User: The target is the DUF4376 domain-containing protein from Sphingobium baderi.

Target sequence: MDDLSLWRLVDGELVVCEAEPDPAKDWMNVKIDLDATLAGGFPSQYGPVDLRPGAKQVMMMAVALGQGIDLILLDNSIVTLTASELSDLMNAAFAWEQAQIMATQALRPQ

Starting minibinder: SKLLKFLAKKIPEEAKELEKILKKEAEKPGEGKKEAKKFLEKLAKKAKNPNAIKKYIEKAKKYVGKILAAIIIQALAAFFASKGMAEEFAKALQ

Every structure and binding outcome here is computed, and none is measured. Does the combination G30K, I67L and E87V hurt the binder's binding?

Model: Yes, it hurts predicted binding, so the starting design stays as the reference, the best so far. Binder Ile67 rests against target Asp26, Val30 and Leu107, and binder Glu87 against target Asn91, Ala92 and Ala95, while binder Gly30 makes no lasting contact. The variant cannot be placed reliably on the target, and no single replacement can be blamed.

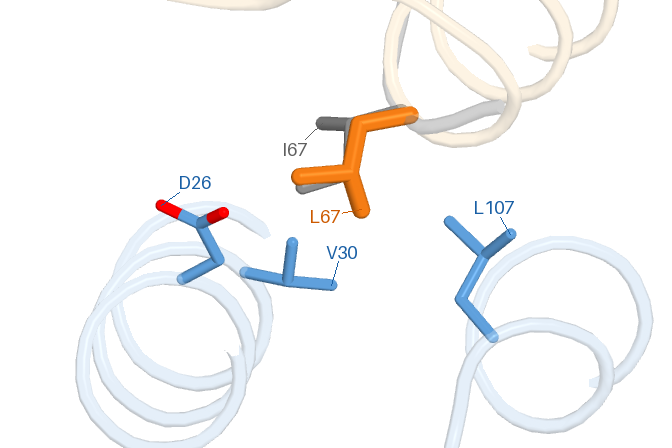
I67L beside target Asp26, Val30 and Leu107, with the old side chain gray, the new one orange and target residues blue. These views use one predicted model apiece and draw its polar contacts as dashes; the text counts only contacts that most of the models share.

User: Characterise the binding outcome of A78N.

Model: Greatly improved predicted binding, and Asn78 joins the reference. In binder helix 5, Ala78 only grazes target Pro43 and Trp96. Asparagine lies against Pro43 and hydrogen-bonds to target Trp96 and Gln100, so its compact amide seems to reach polar partners that a methyl cannot satisfy. Binder Gln74 also gains a hydrogen bond to target Gln100, although bonds to target Thr37 and Thr104 are lost.

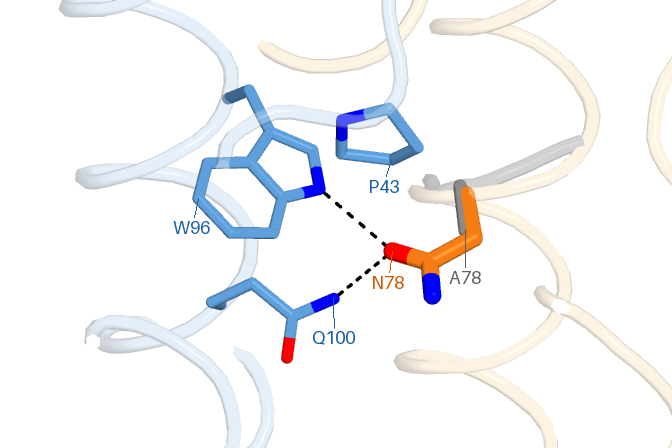
A78N with target Pro43, Trp96 and Gln100.

User: Evaluate Q74K, E87P and K91E together: better binder, worse binder, or equivalent?

Model: A better binder by prediction, and all three carry forward. Like the glutamine before it, binder Lys74 contacts target Gln100, but it adds a salt bridge to Asp33, packing against Ala103 and Thr104, and a hydrogen bond to Thr104. Binder Pro87 sits on target Ala92 and Ala95, where glutamate met Asn91 and Ala95. Binder position 91 stays out of contact. The new charge pair is a plausible cause, though this round does not isolate it.

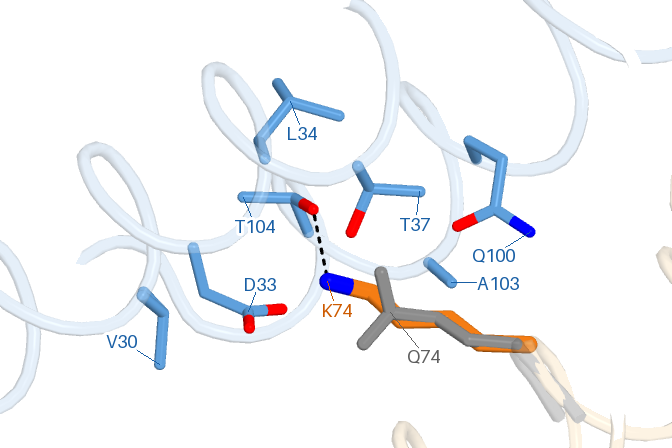
Q74K among target Asp33, Gln100, Ala103 and Thr104.

User: What's the likely effect of A47S with Y56K?

Model: Likely a gain in binding, the predictions say, and both enter the reference. Tyr56, in binder helix 4, only brushes target Thr37 and Gln100, whereas lysine forms a salt bridge with Asp33 and a hydrogen bond to Thr37. Binder Asn49 and Ala52 also settle against target Pro43. A flexible, positive side chain seems to suit this acidic spot, but binder Ser47, in a loop and without steady target contact, could contribute indirectly.

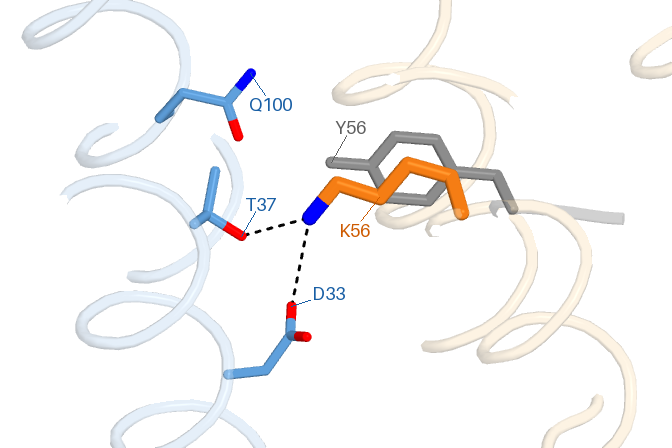
Y56K near target Asp33, Thr37 and Gln100.

User: Verdict on K74Y with L93Q?

Model: Strongly detrimental to predicted binding, so neither is kept. Binder Tyr74 still lies along target Gln100, Ala103 and Thr104, but the salt bridges from binder positions 74 and 56 to target Asp33 both vanish. Binder Gln93 hydrogen-bonds to the backbone of target Ala99 while giving up leucine's contact with Met102. Lost charge pairing and lost hydrophobic contact may both matter.

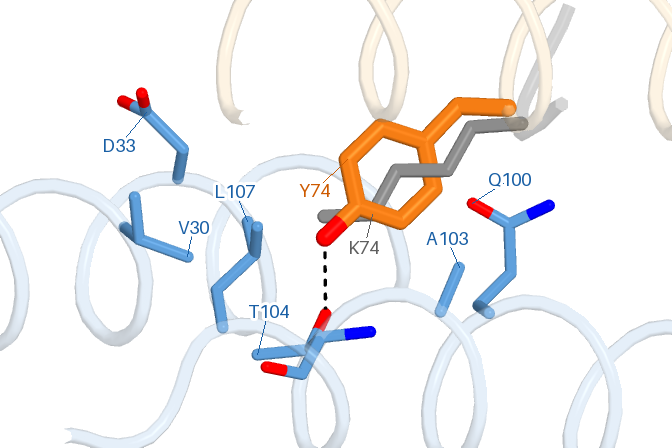
K74Y with target Asp33, Gln100, Ala103 and Thr104.

User: Does A81Y hurt the binder's binding?

Model: Yes, it is predicted to hurt binding badly, and the reference stands. Ala81, in binder helix 5, tucks its methyl against target Phe42, Pro43 and Trp96. With tyrosine, no dependable bound arrangement emerges, which suggests that this hydrophobic niche has no room for a ring.

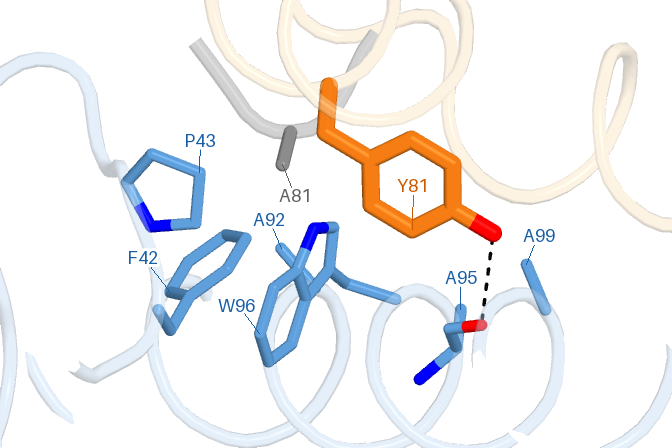
A81Y facing target Phe42, Pro43 and Trp96.

User: Characterise the binding outcome of A81L.

Model: Severely impaired binding is predicted, so the binder keeps Ala81. Leucine is hydrophobic, like target Phe42, Pro43 and Trp96 around the alanine, yet the binder's placement again becomes uncertain. With an aromatic and an aliphatic replacement both failing, size is the likelier problem.

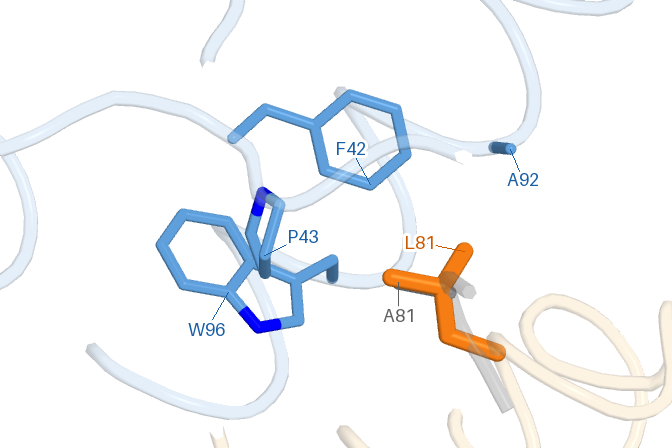
A81L beside target Phe42, Pro43, Ala92 and Trp96.

User: Evaluate K83Q: better binder, worse binder, or equivalent?

Model: Equivalent in the predictions, and the reference keeps Lys83. Neither side chain at this position in binder helix 5 holds a contact with the target, which probably explains why removing the charge matters so little.

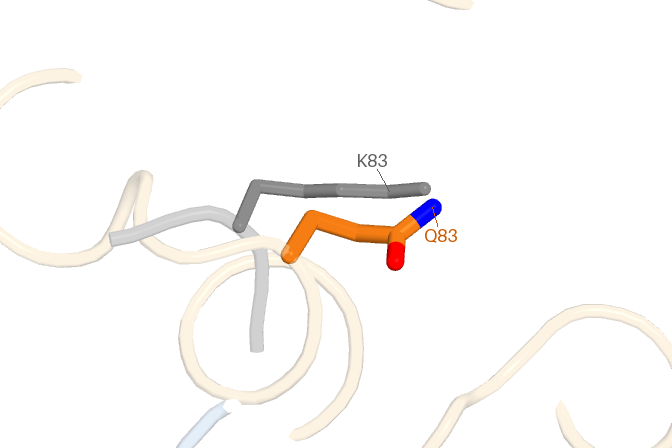
K83Q, with no target residue near enough to be drawn.

User: What's the likely effect of A86E?

Model: Likely a large loss in binding, as modelled, so it is dropped. Ala86, in binder helix 6, nestles against target Phe42, Ala92 and Trp96. Glutamate reaches target Ala95 and hydrogen-bonds to the backbone of Trp96, but leaves Phe42. Binder Ala81 also loses target Trp96, and binder Lys74 its salt bridge to target Asp33. A longer, charged group in this nonpolar patch appears to unsettle the wider interface.

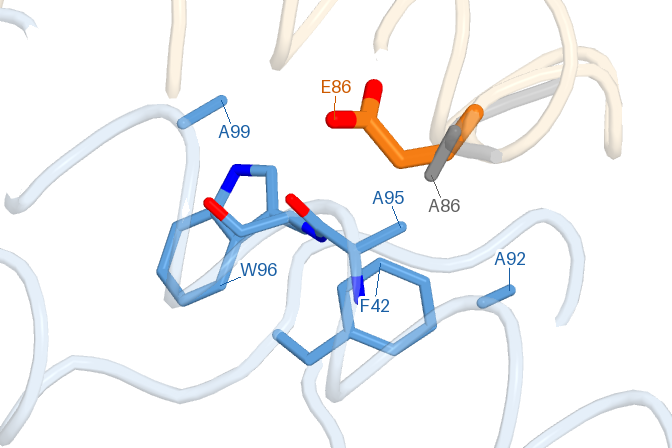
A86E with target Phe42, Ala92, Ala95 and Trp96.

User: Verdict on K59V?

Model: Neutral for predicted binding, and Lys59 stays. In binder helix 4, valine still touches target Asp33 but cannot make lysine's salt bridge. That bridge may be dispensable because binder Lys56 and Lys74 already pair with the same aspartate.

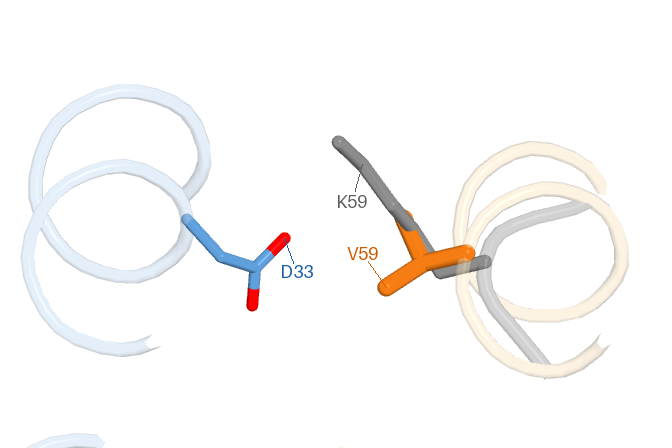
K59V next to target Asp33.

User: Does the set N49L, K74N and L93F hurt the binder's binding?

Model: Yes, computed binding suffers greatly, and none is kept. In the reference, binder Asn49 touches target Pro43, binder Lys74 links target Asp33 with Gln100 and Thr104, and binder Leu93 covers target Ala99 and Met102. The variant has no trustworthy placement to compare. A short, neutral asparagine cannot supply lysine's salt bridge, but the other replacements may share the blame.

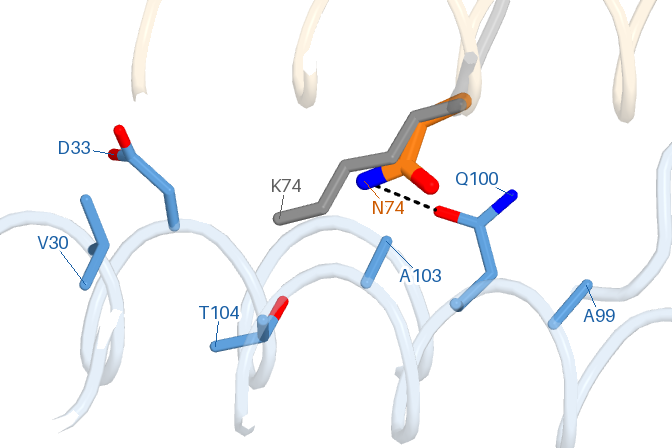
K74N among target Asp33, Gln100, Ala103 and Thr104.

User: Characterise the binding outcome of N49F, A81I and S82A.

Model: Heavily impaired predicted binding, leaving the reference as it is. Binder Asn49, Ala81 and Ser82 all meet target Pro43, the serine through a hydrogen bond between backbones. How the variant would sit is unclear. Crowding by the branched isoleucine would fit the earlier results at binder position 81, though its effect is not separated here.

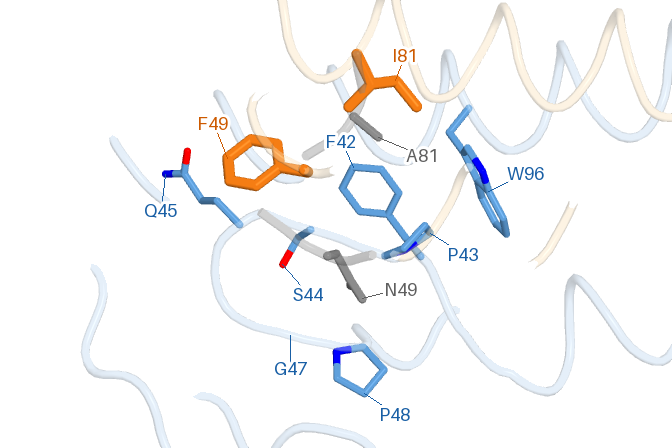
A81I and N49F with target Phe42, Pro43, Gln45 and Trp96.

User: Evaluate K56S, S82T and Q94W: better binder, worse binder, or equivalent?

Model: A worse binder by prediction, so the set is discarded. Binder Ser56 loses lysine's links to target Asp33 and Thr37. Binder Thr82 keeps the backbone bond to target Pro43 and adds packing there, while binder Asn49 and Ala52 come away from that proline. Binder Trp94 touches target Met102, as glutamine does. The missing lysine is a reasonable suspect, alongside the rearrangement around the proline.

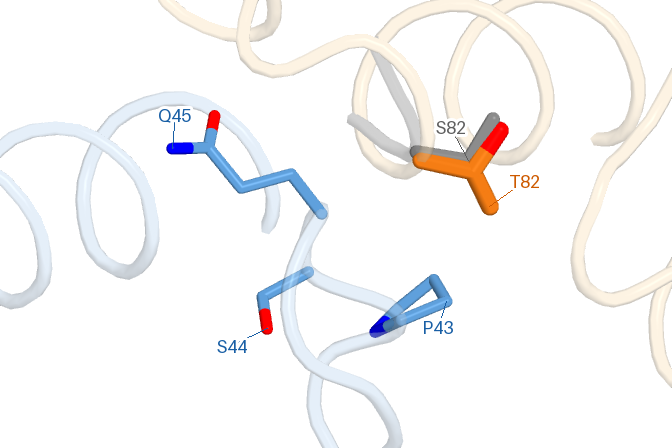
S82T beside target Pro43, Ser44 and Gln45.

User: What's the likely effect of I73Y, A81I and L93R?

Model: A large loss in binding is expected, and the reference holds. Binder Ile73 only skims target Ala103, whereas binder Ala81 fits against target Phe42, Pro43 and Trp96, and binder Leu93 against target Ala99 and Met102. The variant yields no convincing complex. Bulk at position 81 and a charge at position 93 could each be unwelcome on these nonpolar surfaces, and the tyrosine is not ruled out.

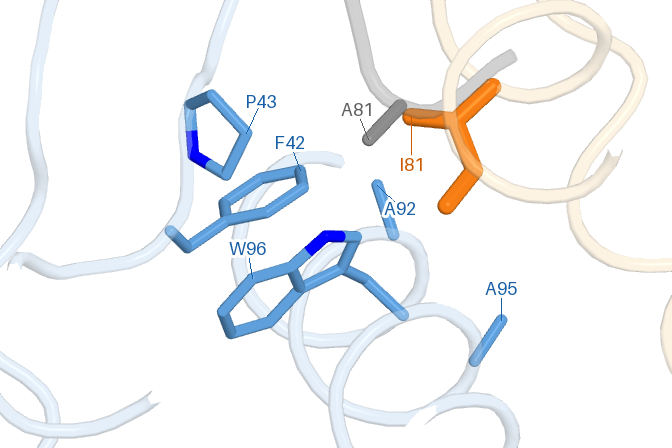
A81I facing target Phe42, Pro43 and Trp96.

User: Verdict on P87M?

Model: Neutral in the predictions, so Pro87 remains in binder helix 6. Methionine keeps proline's contacts with target Ala92 and Ala95 and extends to Asn91, while binder Ala81 and Ala86 lose touch with target Trp96. The gain and the losses may offset each other.

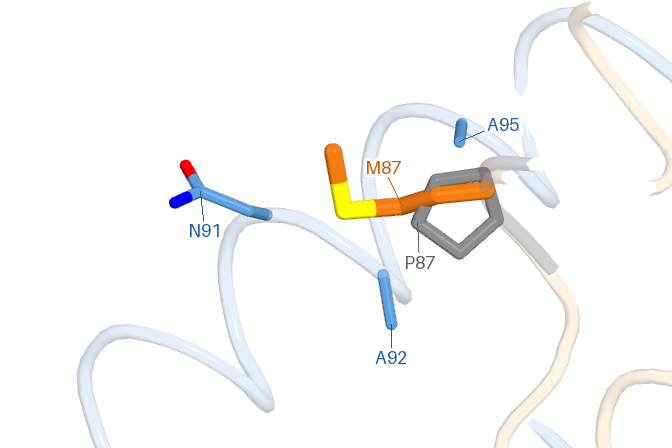
P87M over target Asn91, Ala92 and Ala95.

User: Does A81Y with P87A hurt the binder's binding?

Model: Yes, predicted binding falls sharply, and neither is adopted. Binder Ala81 normally meets target Phe42, Pro43 and Trp96, and binder Pro87 meets target Ala92 and Ala95, but this variant cannot be positioned with confidence. A81Y alone behaves the same way, so alanine at binder position 87 evidently does not rescue it.

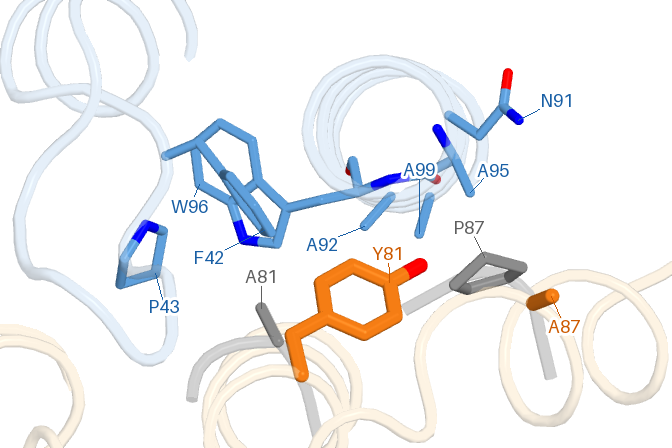
A81Y and P87A with target Phe42, Pro43, Ala92, Ala95 and Trp96.

User: Characterise the binding outcome of N49H.

Model: Essentially unchanged predicted binding, and the reference retains Asn49. This binder loop residue trades contact with target Pro43 for contact with Gln45, Tyr46 and Gly47, including a hydrogen bond to the Gln45 backbone. The contacts do not explain why the broader footprint brings no gain.

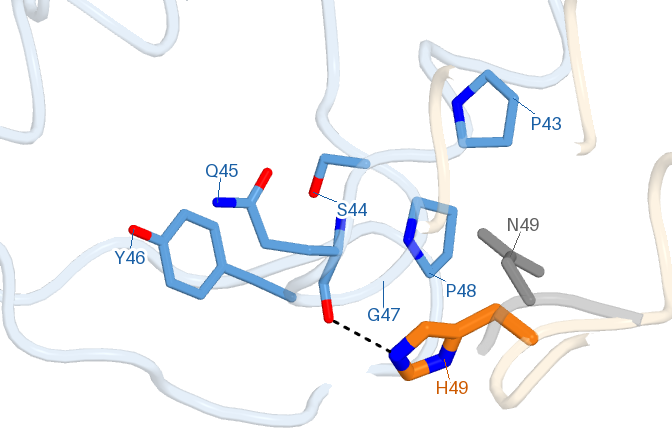
N49H along target Pro43, Gln45, Tyr46 and Gly47.

User: Evaluate K48L, K66R and A86H: better binder, worse binder, or equivalent?

Model: A much worse binder as computed, so none carries forward. Binder Leu48 largely lets go of target Gln45, while binder Arg66 gains a firmer contact with target Leu107 and a hydrogen bond to the Ala106 backbone. Binder His86 bonds to the backbone of target Ala95 and Trp96 but abandons Phe42 and Ala92. Binder Lys74 and Asn78 lose hydrogen bonds to target Gln100, and binder Ala81 loses target Trp96. The resemblance to A86E suggests that bulk at position 86 is disruptive, although histidine is not tried alone.

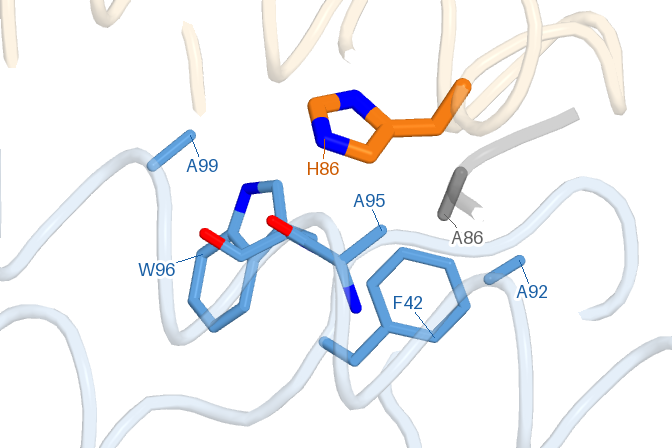
A86H with target Phe42, Ala92, Ala95 and Trp96.

User: Which design is best overall?

Model: The reference carrying A47S, Y56K, Q74K, A78N, E87P and K91E. It is predicted to bind far better than the start, with a confidently modelled interface.

Final sequence: SKLLKFLAKKIPEEAKELEKILKKEAEKPGEGKKEAKKFLEKLAKKSKNPNAIKKKIEKAKKYVGKILAAIIIKALANFFASKGMAPEFAEALQ

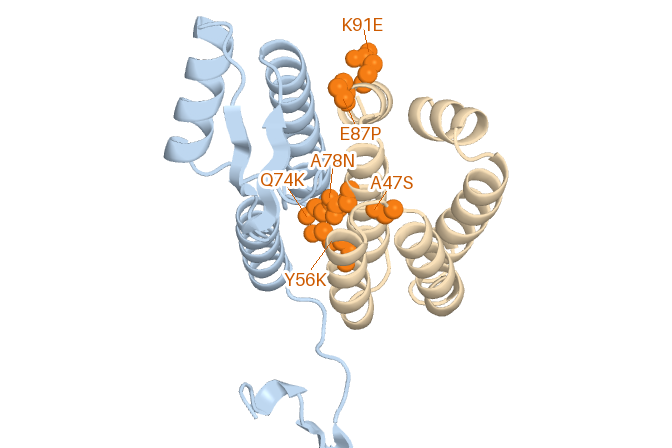
The whole final complex, with the target pale blue, the binder pale orange and side chains that differ from the start as orange spheres.

User: What does this target want from a binder?

Model: The predictions favor polar side chains matched to specific partners, beside a close-fitting nonpolar patch. Binder Asn78 has the clearest support, since it brings a large gain by itself while hydrogen-bonding to target Trp96 and Gln100. Lysines at binder positions 56 and 74 appear to suit target Asp33, though both arrive with other replacements.

Against target Phe42 and Trp96, the predictions favor alanine at binder positions 81 and 86. Binder Ser82 holds target Pro43 through its backbone, and binder Leu93 offers a hydrophobic surface to target Ala99 and Met102, though neither is varied alone. Binder positions 49, 59, 83 and 87 each tolerate the single replacement tried there, without benefit.

The changes to avoid are enlarging binder position 81, putting bulk or charge at position 86 and, less certainly, removing Lys56 or Lys74. Extra contacts alone do not ensure better predicted binding, especially when they displace existing ones.